# Changing a nanobody against HypA, mutant by mutant

The target was the bacterial hydrogenase maturation factor HypA.

Target sequence: MHEFSVVKSLVERVCDELSKQGYARACAVRVRRSSAFSEQALREAFRALTRGTPLQDAELLVETTEHLARCSCGAEHVVHSDDLVGHMFVCPACGAVMEIDEHGDLWLLEVEVEEPGS

Starting nanobody, numbered sequentially along the chain: QVQLVESGGGSVQAGGSLRLSCAASGYTSSIYNMGWFRQAPGKEREGVAALYIPLKLKYYADSVKGRFTVSLDNAKNTVYLQMNSLKPEDTALYYCAASSDKDIFRPRPESYDYWGQGTQVTVSA

Modelled complex:
């Protein structure tokens, strides 16, 4: 399971740092995903992998990558990862096919922590 | 060896927004923590929002959660505080602070080594 392995690495890295810093809980984790990831599979993996960790109650906030694409017809589009089929986007103005290379899978954007207890 | 200069303070009506900026200069590669603190008249200085840079760990005081956002522009060595839905009780002198302590992230004044001069935020009813 591709999503599970990638999410496991992210969760371990964040939990190791939270433990080192003495934080028992995080409120939120924000990530950006490529079209290689199902948001549902990502959320299922996150829920499973965070049970019993400082992240177990954290809200997972998921963003997609945005791409600015200029078609040969002159039209400009903001293309989200979910707009792609096999890395391809079809220009709504003229029907031309454009390839979008996303160069990655999952990025950690931020972790919101709660202040450690007194 | 690290200098912090705040800007963006001012007066605004309740419900309004302001964005504070804190430009860092000097030996900024040694900075691991940056944060925003505030001190209202007759009150102690309190942590508002803080950032641990290596993993982008963020802290917000309960009184500002959902309204304030801290962010960092690495290219400009500038930390921002976006303040939305401002309330009269947000009126205070706001300070930017930084720490070179890689192993300690705490949103408390005693954990920070470098401080800016402060910028006033006034929110009228």

Every structure and outcome here was computed, and none was measured.

## Mutant 1: p.Tyr52Leu

Swapping in p.Tyr52Leu was predicted to leave the nanobody a far weaker binder. In the starting design, which served as the template, Tyr52 of CDR2 packed against the target's helical Glu17 and hydrogen-bonded to it. The mutant could not be placed reliably on HypA, perhaps because leucine has neither the ring nor the hydroxyl.

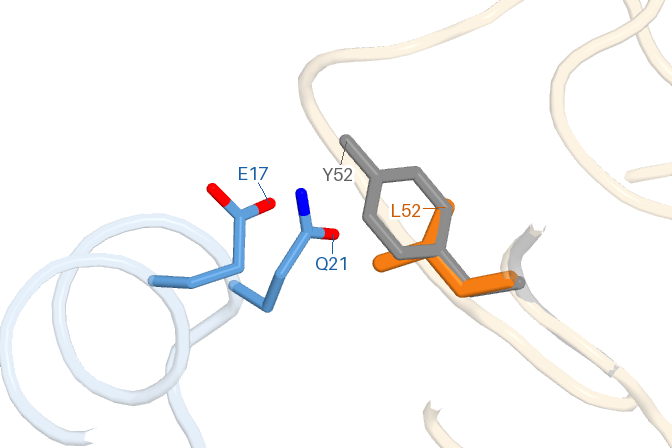
The p.Tyr52Leu change beside target Glu17 and Gln21, with the old side chain gray, the new one orange and target residues blue. Each close-up shows one of several predicted models, with close polar atoms joined by dashes; the text goes by what most predictions agree on, which may be fewer bonds.

## Mutant 2: p.Leu57Gln

The change p.Leu57Gln was expected to weaken binding greatly. Leu57 of CDR2 had nestled against target Leu18, Val111 and Val113, a hydrophobic patch between helix and strand. No dependable pose emerged with glutamine, whose polar amide was probably costly to bury there.

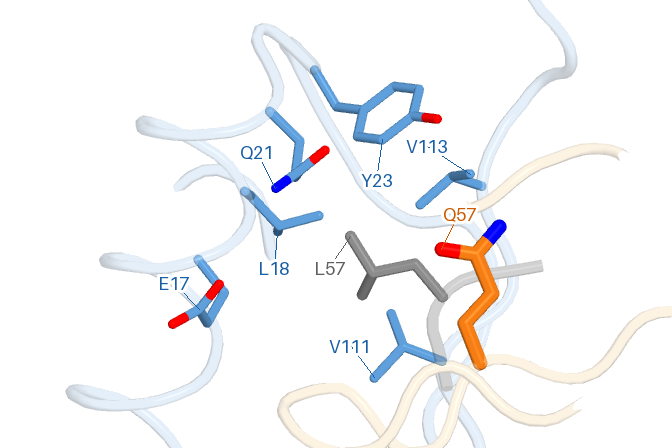
The p.Leu57Gln change among target Leu18, Val111 and Val113.

## Mutant 3: p.Asp103Val

Introduced into the template, p.Asp103Val was a predicted setback for binding. Asp103 of CDR3 had only grazed target Lys20 and Gln21, yet the mutant's placement was uncertain. Such light contacts did not explain the loss.

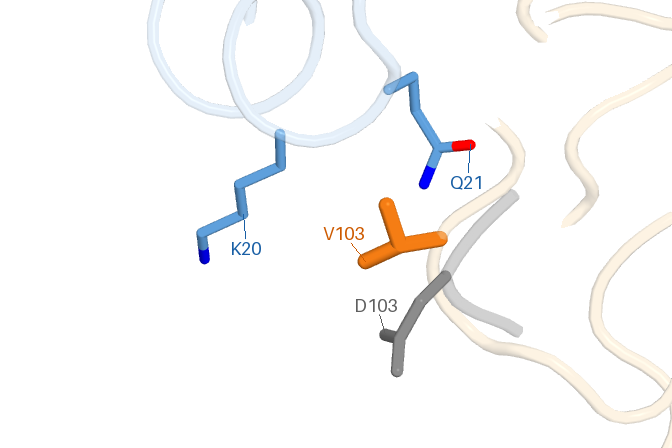
The p.Asp103Val change near target Lys20 and Gln21.

## Mutant 4: p.Tyr52Phe + p.Ile104Val + p.Pro107Leu

The modelled grip of the p.Tyr52Phe + p.Ile104Val + p.Pro107Leu mutant loosened sharply, with no trustworthy pose. Phenylalanine lacked the hydroxyl that Tyr52 could offer target Glu17. In CDR3, Ile104 had merely brushed target Gln21, and Pro107 target Tyr23 and Glu115. The hydroxyl was a plausible suspect, but the three effects could not be separated.

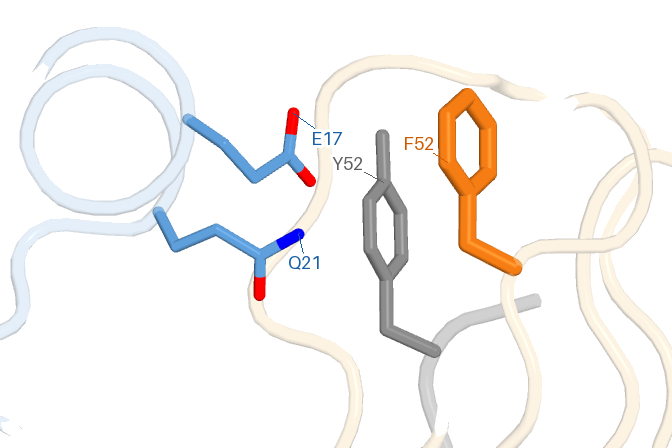
The p.Tyr52Phe change beside target Glu17 and Gln21.

## Mutant 5: p.Tyr52Asn + p.Lys58Arg + p.Phe105Ile

The bottom line on p.Tyr52Asn + p.Lys58Arg + p.Phe105Ile was much poorer predicted binding. Besides Tyr52, it altered two well-connected residues. Lys58 of CDR2 had formed a salt bridge with target Glu110 and backbone hydrogen bonds with Val111 and Val113. Phe105 of CDR3 had rested on target Tyr23, its backbone bonding to Gln21 and Tyr23. No clear pose remained, and no single change could be blamed.

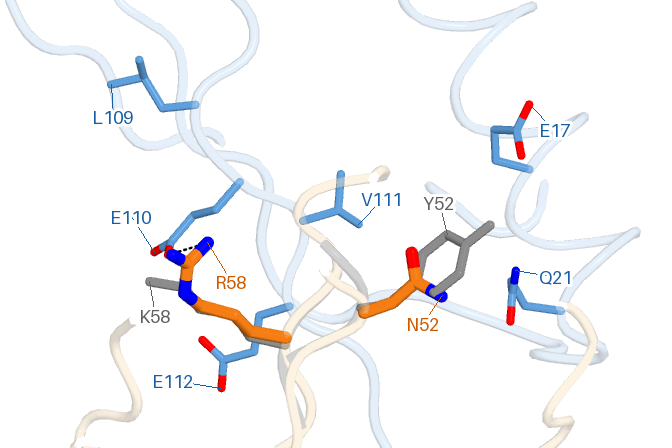
The p.Tyr52Asn + p.Lys58Arg changes with target Glu17, Gln21 and Glu110.

## Mutant 6: p.Leu55Val

Swapping in p.Leu55Val made the nanobody a stronger predicted binder. Leu55 of CDR2 had packed only against target Glu17, whereas valine met Arg13, Val14 and Glu17. The branched hydrophobic side chain apparently sat more snugly against the helix. Elsewhere, binder Tyr52 gained packing with target Gln21, and binder Lys65 a salt bridge with target Glu114. This mutant became the template.

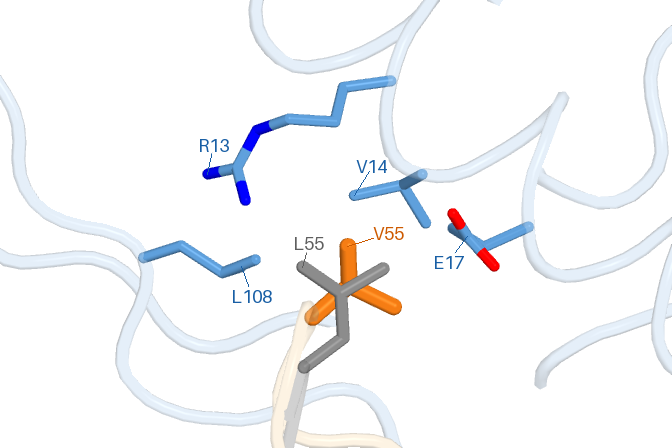
The p.Leu55Val change among target Arg13, Val14, Glu17 and Leu108.

## Mutant 7: p.Leu57Glu

The change p.Leu57Glu was expected to weaken binding severely. The template's Leu57 lay against target Leu18 and Val111, and glutamate gave no reliable complex. As with glutamine, the likely problem was a polar group, this time charged, facing hydrocarbon that could not replace its surrounding water.

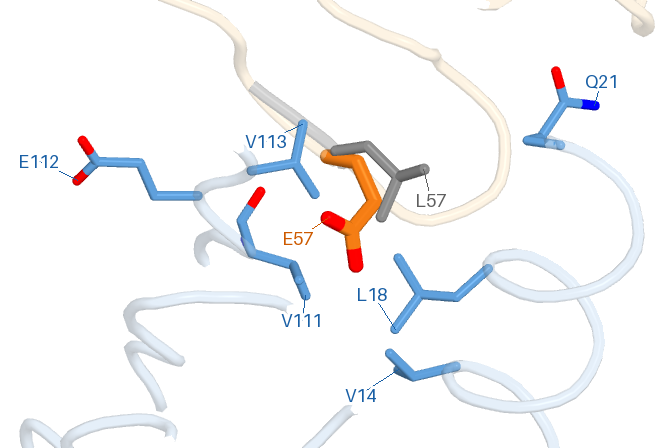
The p.Leu57Glu mutant laid onto the template's pose, near target Leu18, Val111 and Val113.

## Mutant 8: p.Val55Ala + p.Ile104Val + p.Phe105Leu

Introduced together, p.Val55Ala + p.Ile104Val + p.Phe105Leu were a large setback for computed binding. All three binder side chains shrank: Val55 against the target helix, Ile104 at the fringe of target Gln21, and Phe105 against target Tyr23. Reduced packing might explain why no convincing pose emerged, although each change's share was unknown.

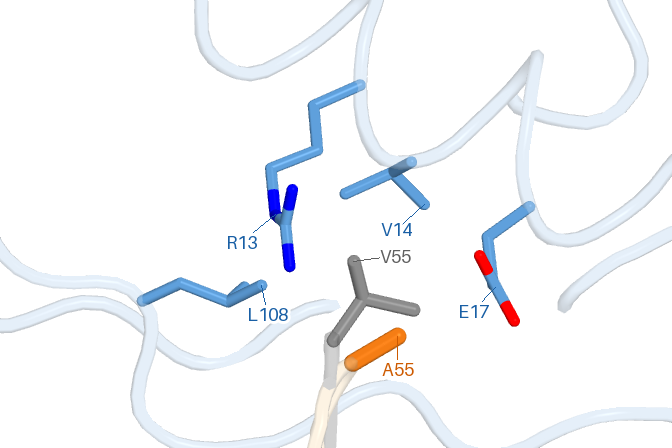
The p.Val55Ala change among target Arg13, Val14, Glu17 and Leu108.

## Mutant 9: p.Tyr52Asn + p.Val55Ala + p.Leu57Tyr

The predicted grip of the p.Tyr52Asn + p.Val55Ala + p.Leu57Tyr mutant loosened drastically. Two CDR2 side chains facing the target helix became shorter, while a bulkier ring replaced the leucine against target Leu18 and Val111. Gaps or crowding could have contributed, but the pose was too uncertain to tell.

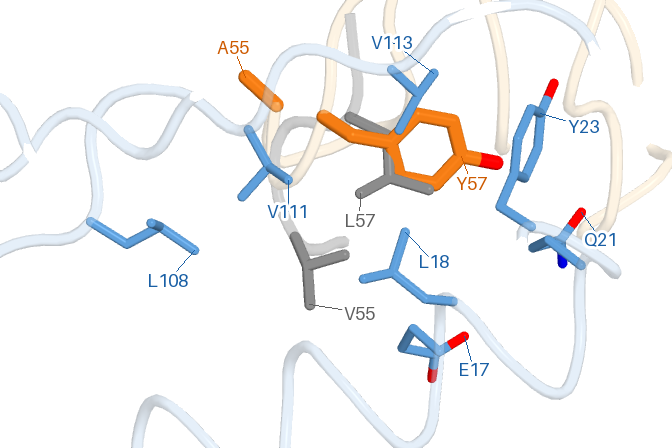
The p.Val55Ala + p.Leu57Tyr changes laid onto the template's pose, near target Glu17, Leu18 and Val111.

## Mutant 10: p.Val55Thr + p.Leu57Ala + p.Ile104Leu

For p.Val55Thr + p.Leu57Ala + p.Ile104Leu, the verdict was far poorer predicted binding, without a settled pose. Threonine put a hydroxyl where Val55 had met the target helix, and alanine removed most of the side chain covering target Leu18 and Val111. Ile104 had scarcely reached target Gln21. Lost hydrophobic contact was a reasonable guess, though no change was isolated.

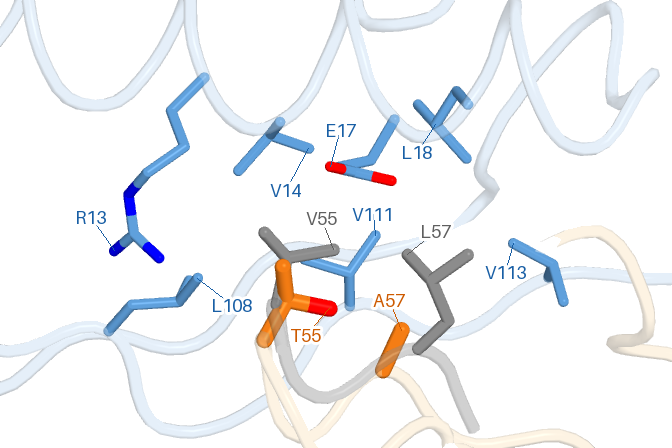
The p.Val55Thr + p.Leu57Ala changes laid onto the template's pose, near target Val14, Glu17, Leu18 and Val111.

## Mutant 11: p.Lys56Gly

Swapping in p.Lys56Gly left the nanobody a weaker predicted binder. This CDR2 position kept its backbone hydrogen bond with target Val111 but lost its packing against Leu109. Binder Leu57 gained contact with target Val113, while binder Lys65 lost its salt bridge to target Glu114. Having no side chain, glycine probably gave up useful surface and made the loop more flexible.

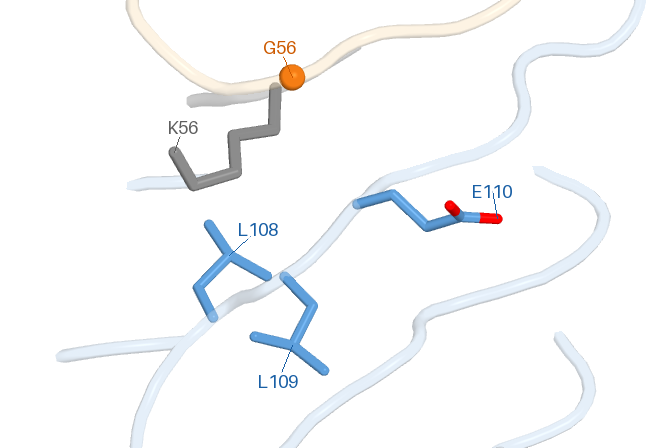
The p.Lys56Gly change beside target Leu108, Leu109 and Glu110.

## Mutant 12: p.Tyr52Leu + p.Pro54Ala + p.Arg108Thr

The combination p.Tyr52Leu + p.Pro54Ala + p.Arg108Thr was expected to weaken binding greatly, and it yielded no credible pose. The backbone of Pro54 in CDR2 had hydrogen-bonded to target Arg13, while Arg108 of CDR3 had only skimmed target Glu115. Leucine at position 52 had already been very damaging alone, so it may have sufficed here.

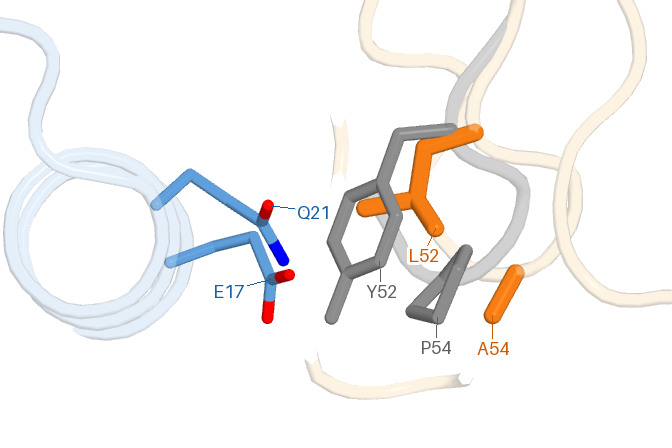
The p.Tyr52Leu + p.Pro54Ala changes near target Glu17 and Gln21.

## Mutant 13: p.Lys56Pro

Introduced into the template, p.Lys56Pro was a predicted improvement for binding. Proline packed against target Glu110 as well as Leu109 and kept the backbone bond with Val111, which its carbonyl could still accept. Binder Leu57 gained packing with target Val113 and binder Tyr59 a hydrogen bond to target Glu115, although binder Tyr52 lost packing with target Gln21. Unlike glycine, proline plausibly stiffened the loop while supplying contact surface. This mutant, retaining Val55, became the template.

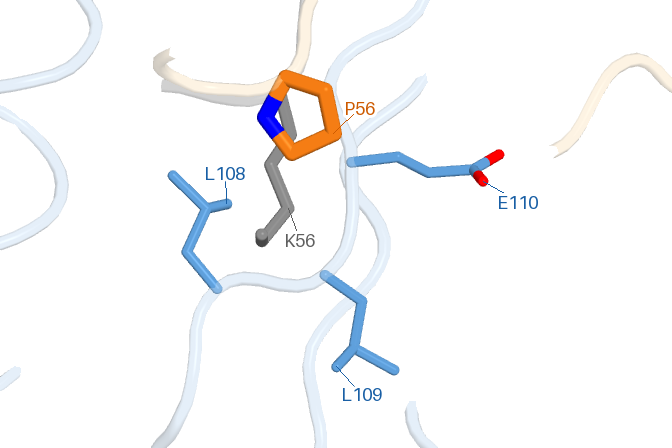
The p.Lys56Pro change beside target Leu108, Leu109 and Glu110.

## Mutant 14: p.Ile31Leu + p.Val55Phe + p.Lys58Arg

The modelled grip of the p.Ile31Leu + p.Val55Phe + p.Lys58Arg mutant tightened. In this template Val55 packed only against target Glu17, whereas phenylalanine also reached Val14 and Leu108, spanning helix and strand. Arg58 kept the backbone bonds and the packing against target Glu110 but lost the salt bridge. Position 31 of CDR1 made no lasting contact either way.

Binder Tyr52 and Leu57 gained packing with target Gln21, and binder Pro56 with target Leu108, while Leu57 left target Val113. The credit could not be assigned to any one change, and all three entered the template.

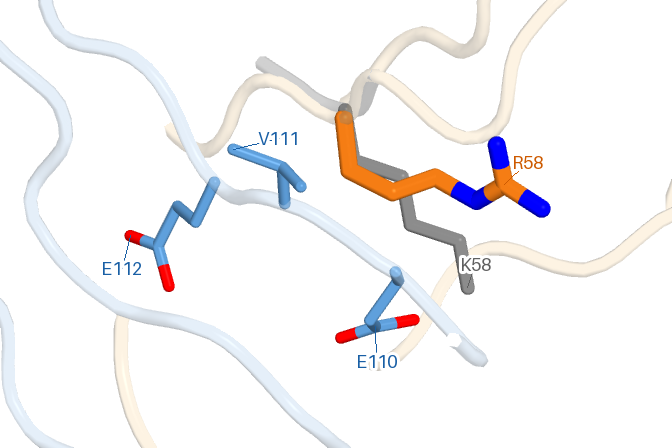
The p.Lys58Arg change beside target Glu110, Val111 and Glu112.

## Mutant 15: p.Tyr52Thr

The bottom line on p.Tyr52Thr was much poorer computed binding. Binder Tyr52 now packed against target Gln21 and hydrogen-bonded to it, and threonine produced no dependable pose. A hydroxyl alone seemed insufficient without the ring's reach and surface.

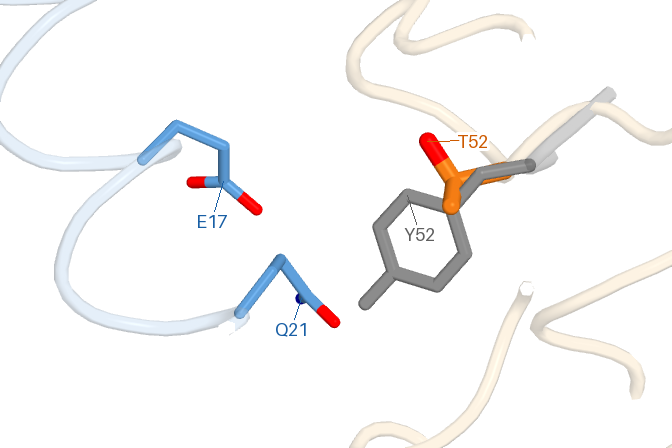
The p.Tyr52Thr change beside target Glu17 and Gln21.

## Mutant 16: p.Phe105Thr

Swapping in p.Phe105Thr was predicted to leave a far weaker binder. Phe105 had packed against target Tyr23 and Val113, with backbone hydrogen bonds to Gln21 and Tyr23. Threonine kept only a glancing contact with Tyr23, and binder Arg106 lost its bond to the backbone of target Gln21. The ring probably anchored this stretch of CDR3.

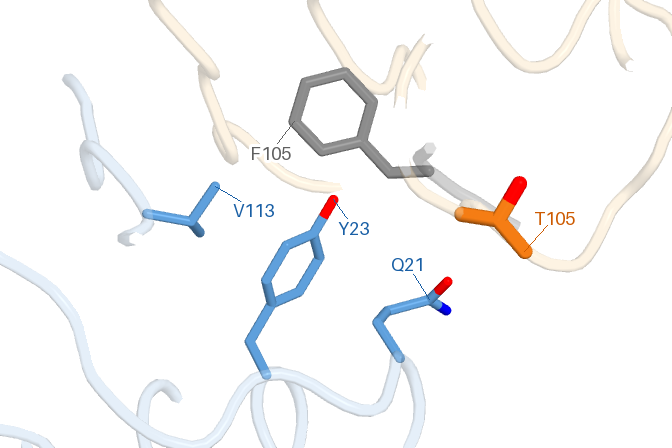
The p.Phe105Thr change among target Gln21, Tyr23 and Val113.

## Mutant 17: p.Tyr59Asn

The change p.Tyr59Asn was expected to leave binding about as it was. Tyr59 of CDR2 had packed against and hydrogen-bonded to target Glu115, whereas asparagine bonded to the backbone of Val113. Binder Asp103, Pro107 and Arg108 gained contacts with target Gln21, Glu115 and Pro116, respectively, while binder Tyr52 lost packing with Gln21. Gains and losses apparently balanced, and the template kept tyrosine.

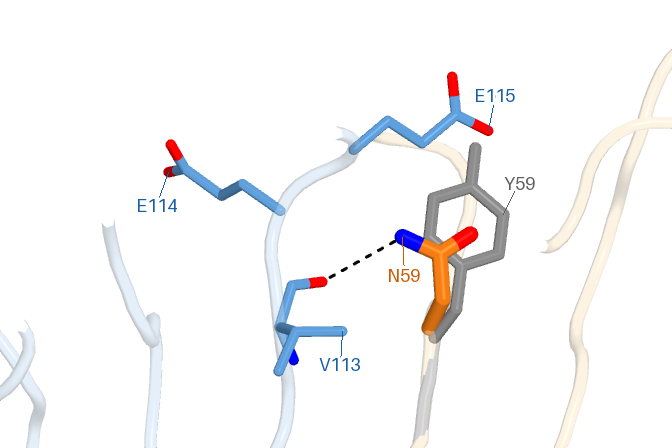
The p.Tyr59Asn change near target Val113, Glu114 and Glu115.

## The resulting design

Mutant 14 was the best overall, differing from the start by p.Ile31Leu + p.Leu55Phe + p.Lys56Pro + p.Lys58Arg. Its predicted binding was far better than the starting nanobody's, and its interface was modelled with confidence.

Final sequence: QVQLVESGGGSVQAGGSLRLSCAASGYTSSLYNMGWFRQAPGKEREGVAALYIPFPLRYYADSVKGRFTVSLDNAKNTVYLQMNSLKPEDTALYYCAASSDKDIFRPRPESYDYWGQGTQVTVSA

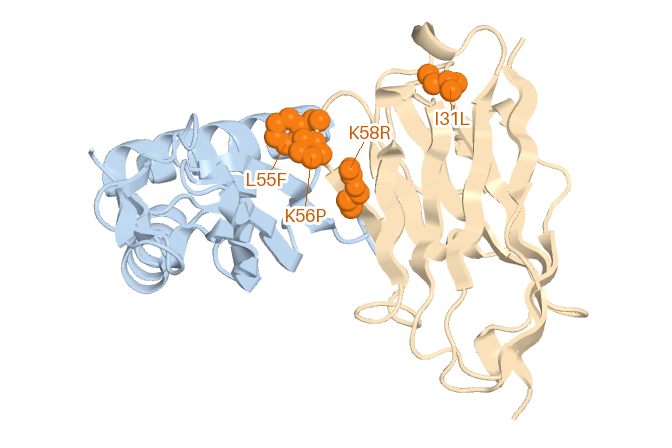
The final complex, with HypA pale blue, the nanobody pale orange and side chains differing from the start as orange spheres.

## What HypA wanted from a binder

The predictions favored a CDR2 that paired its backbone, at positions 56 and 58, with the target strand at Val111 and Val113. Around that pairing they favored hydrophobic side chains: valine or, alongside other changes, phenylalanine at binder position 55, a rigid proline at 56 and leucine at 57. Two binder aromatics appeared central, Tyr52 against the target helix and Phe105 against target Tyr23.

Binder position 58 accommodated lysine or arginine, the best design doing without its salt bridge, and position 59 accepted tyrosine or asparagine. The predictions disfavored polar or charged residues at 57, glycine at 56, and smaller, nonaromatic replacements at 52 and 105. They also disfavored valine at 103, showing that a residue with little target contact was not necessarily free to change.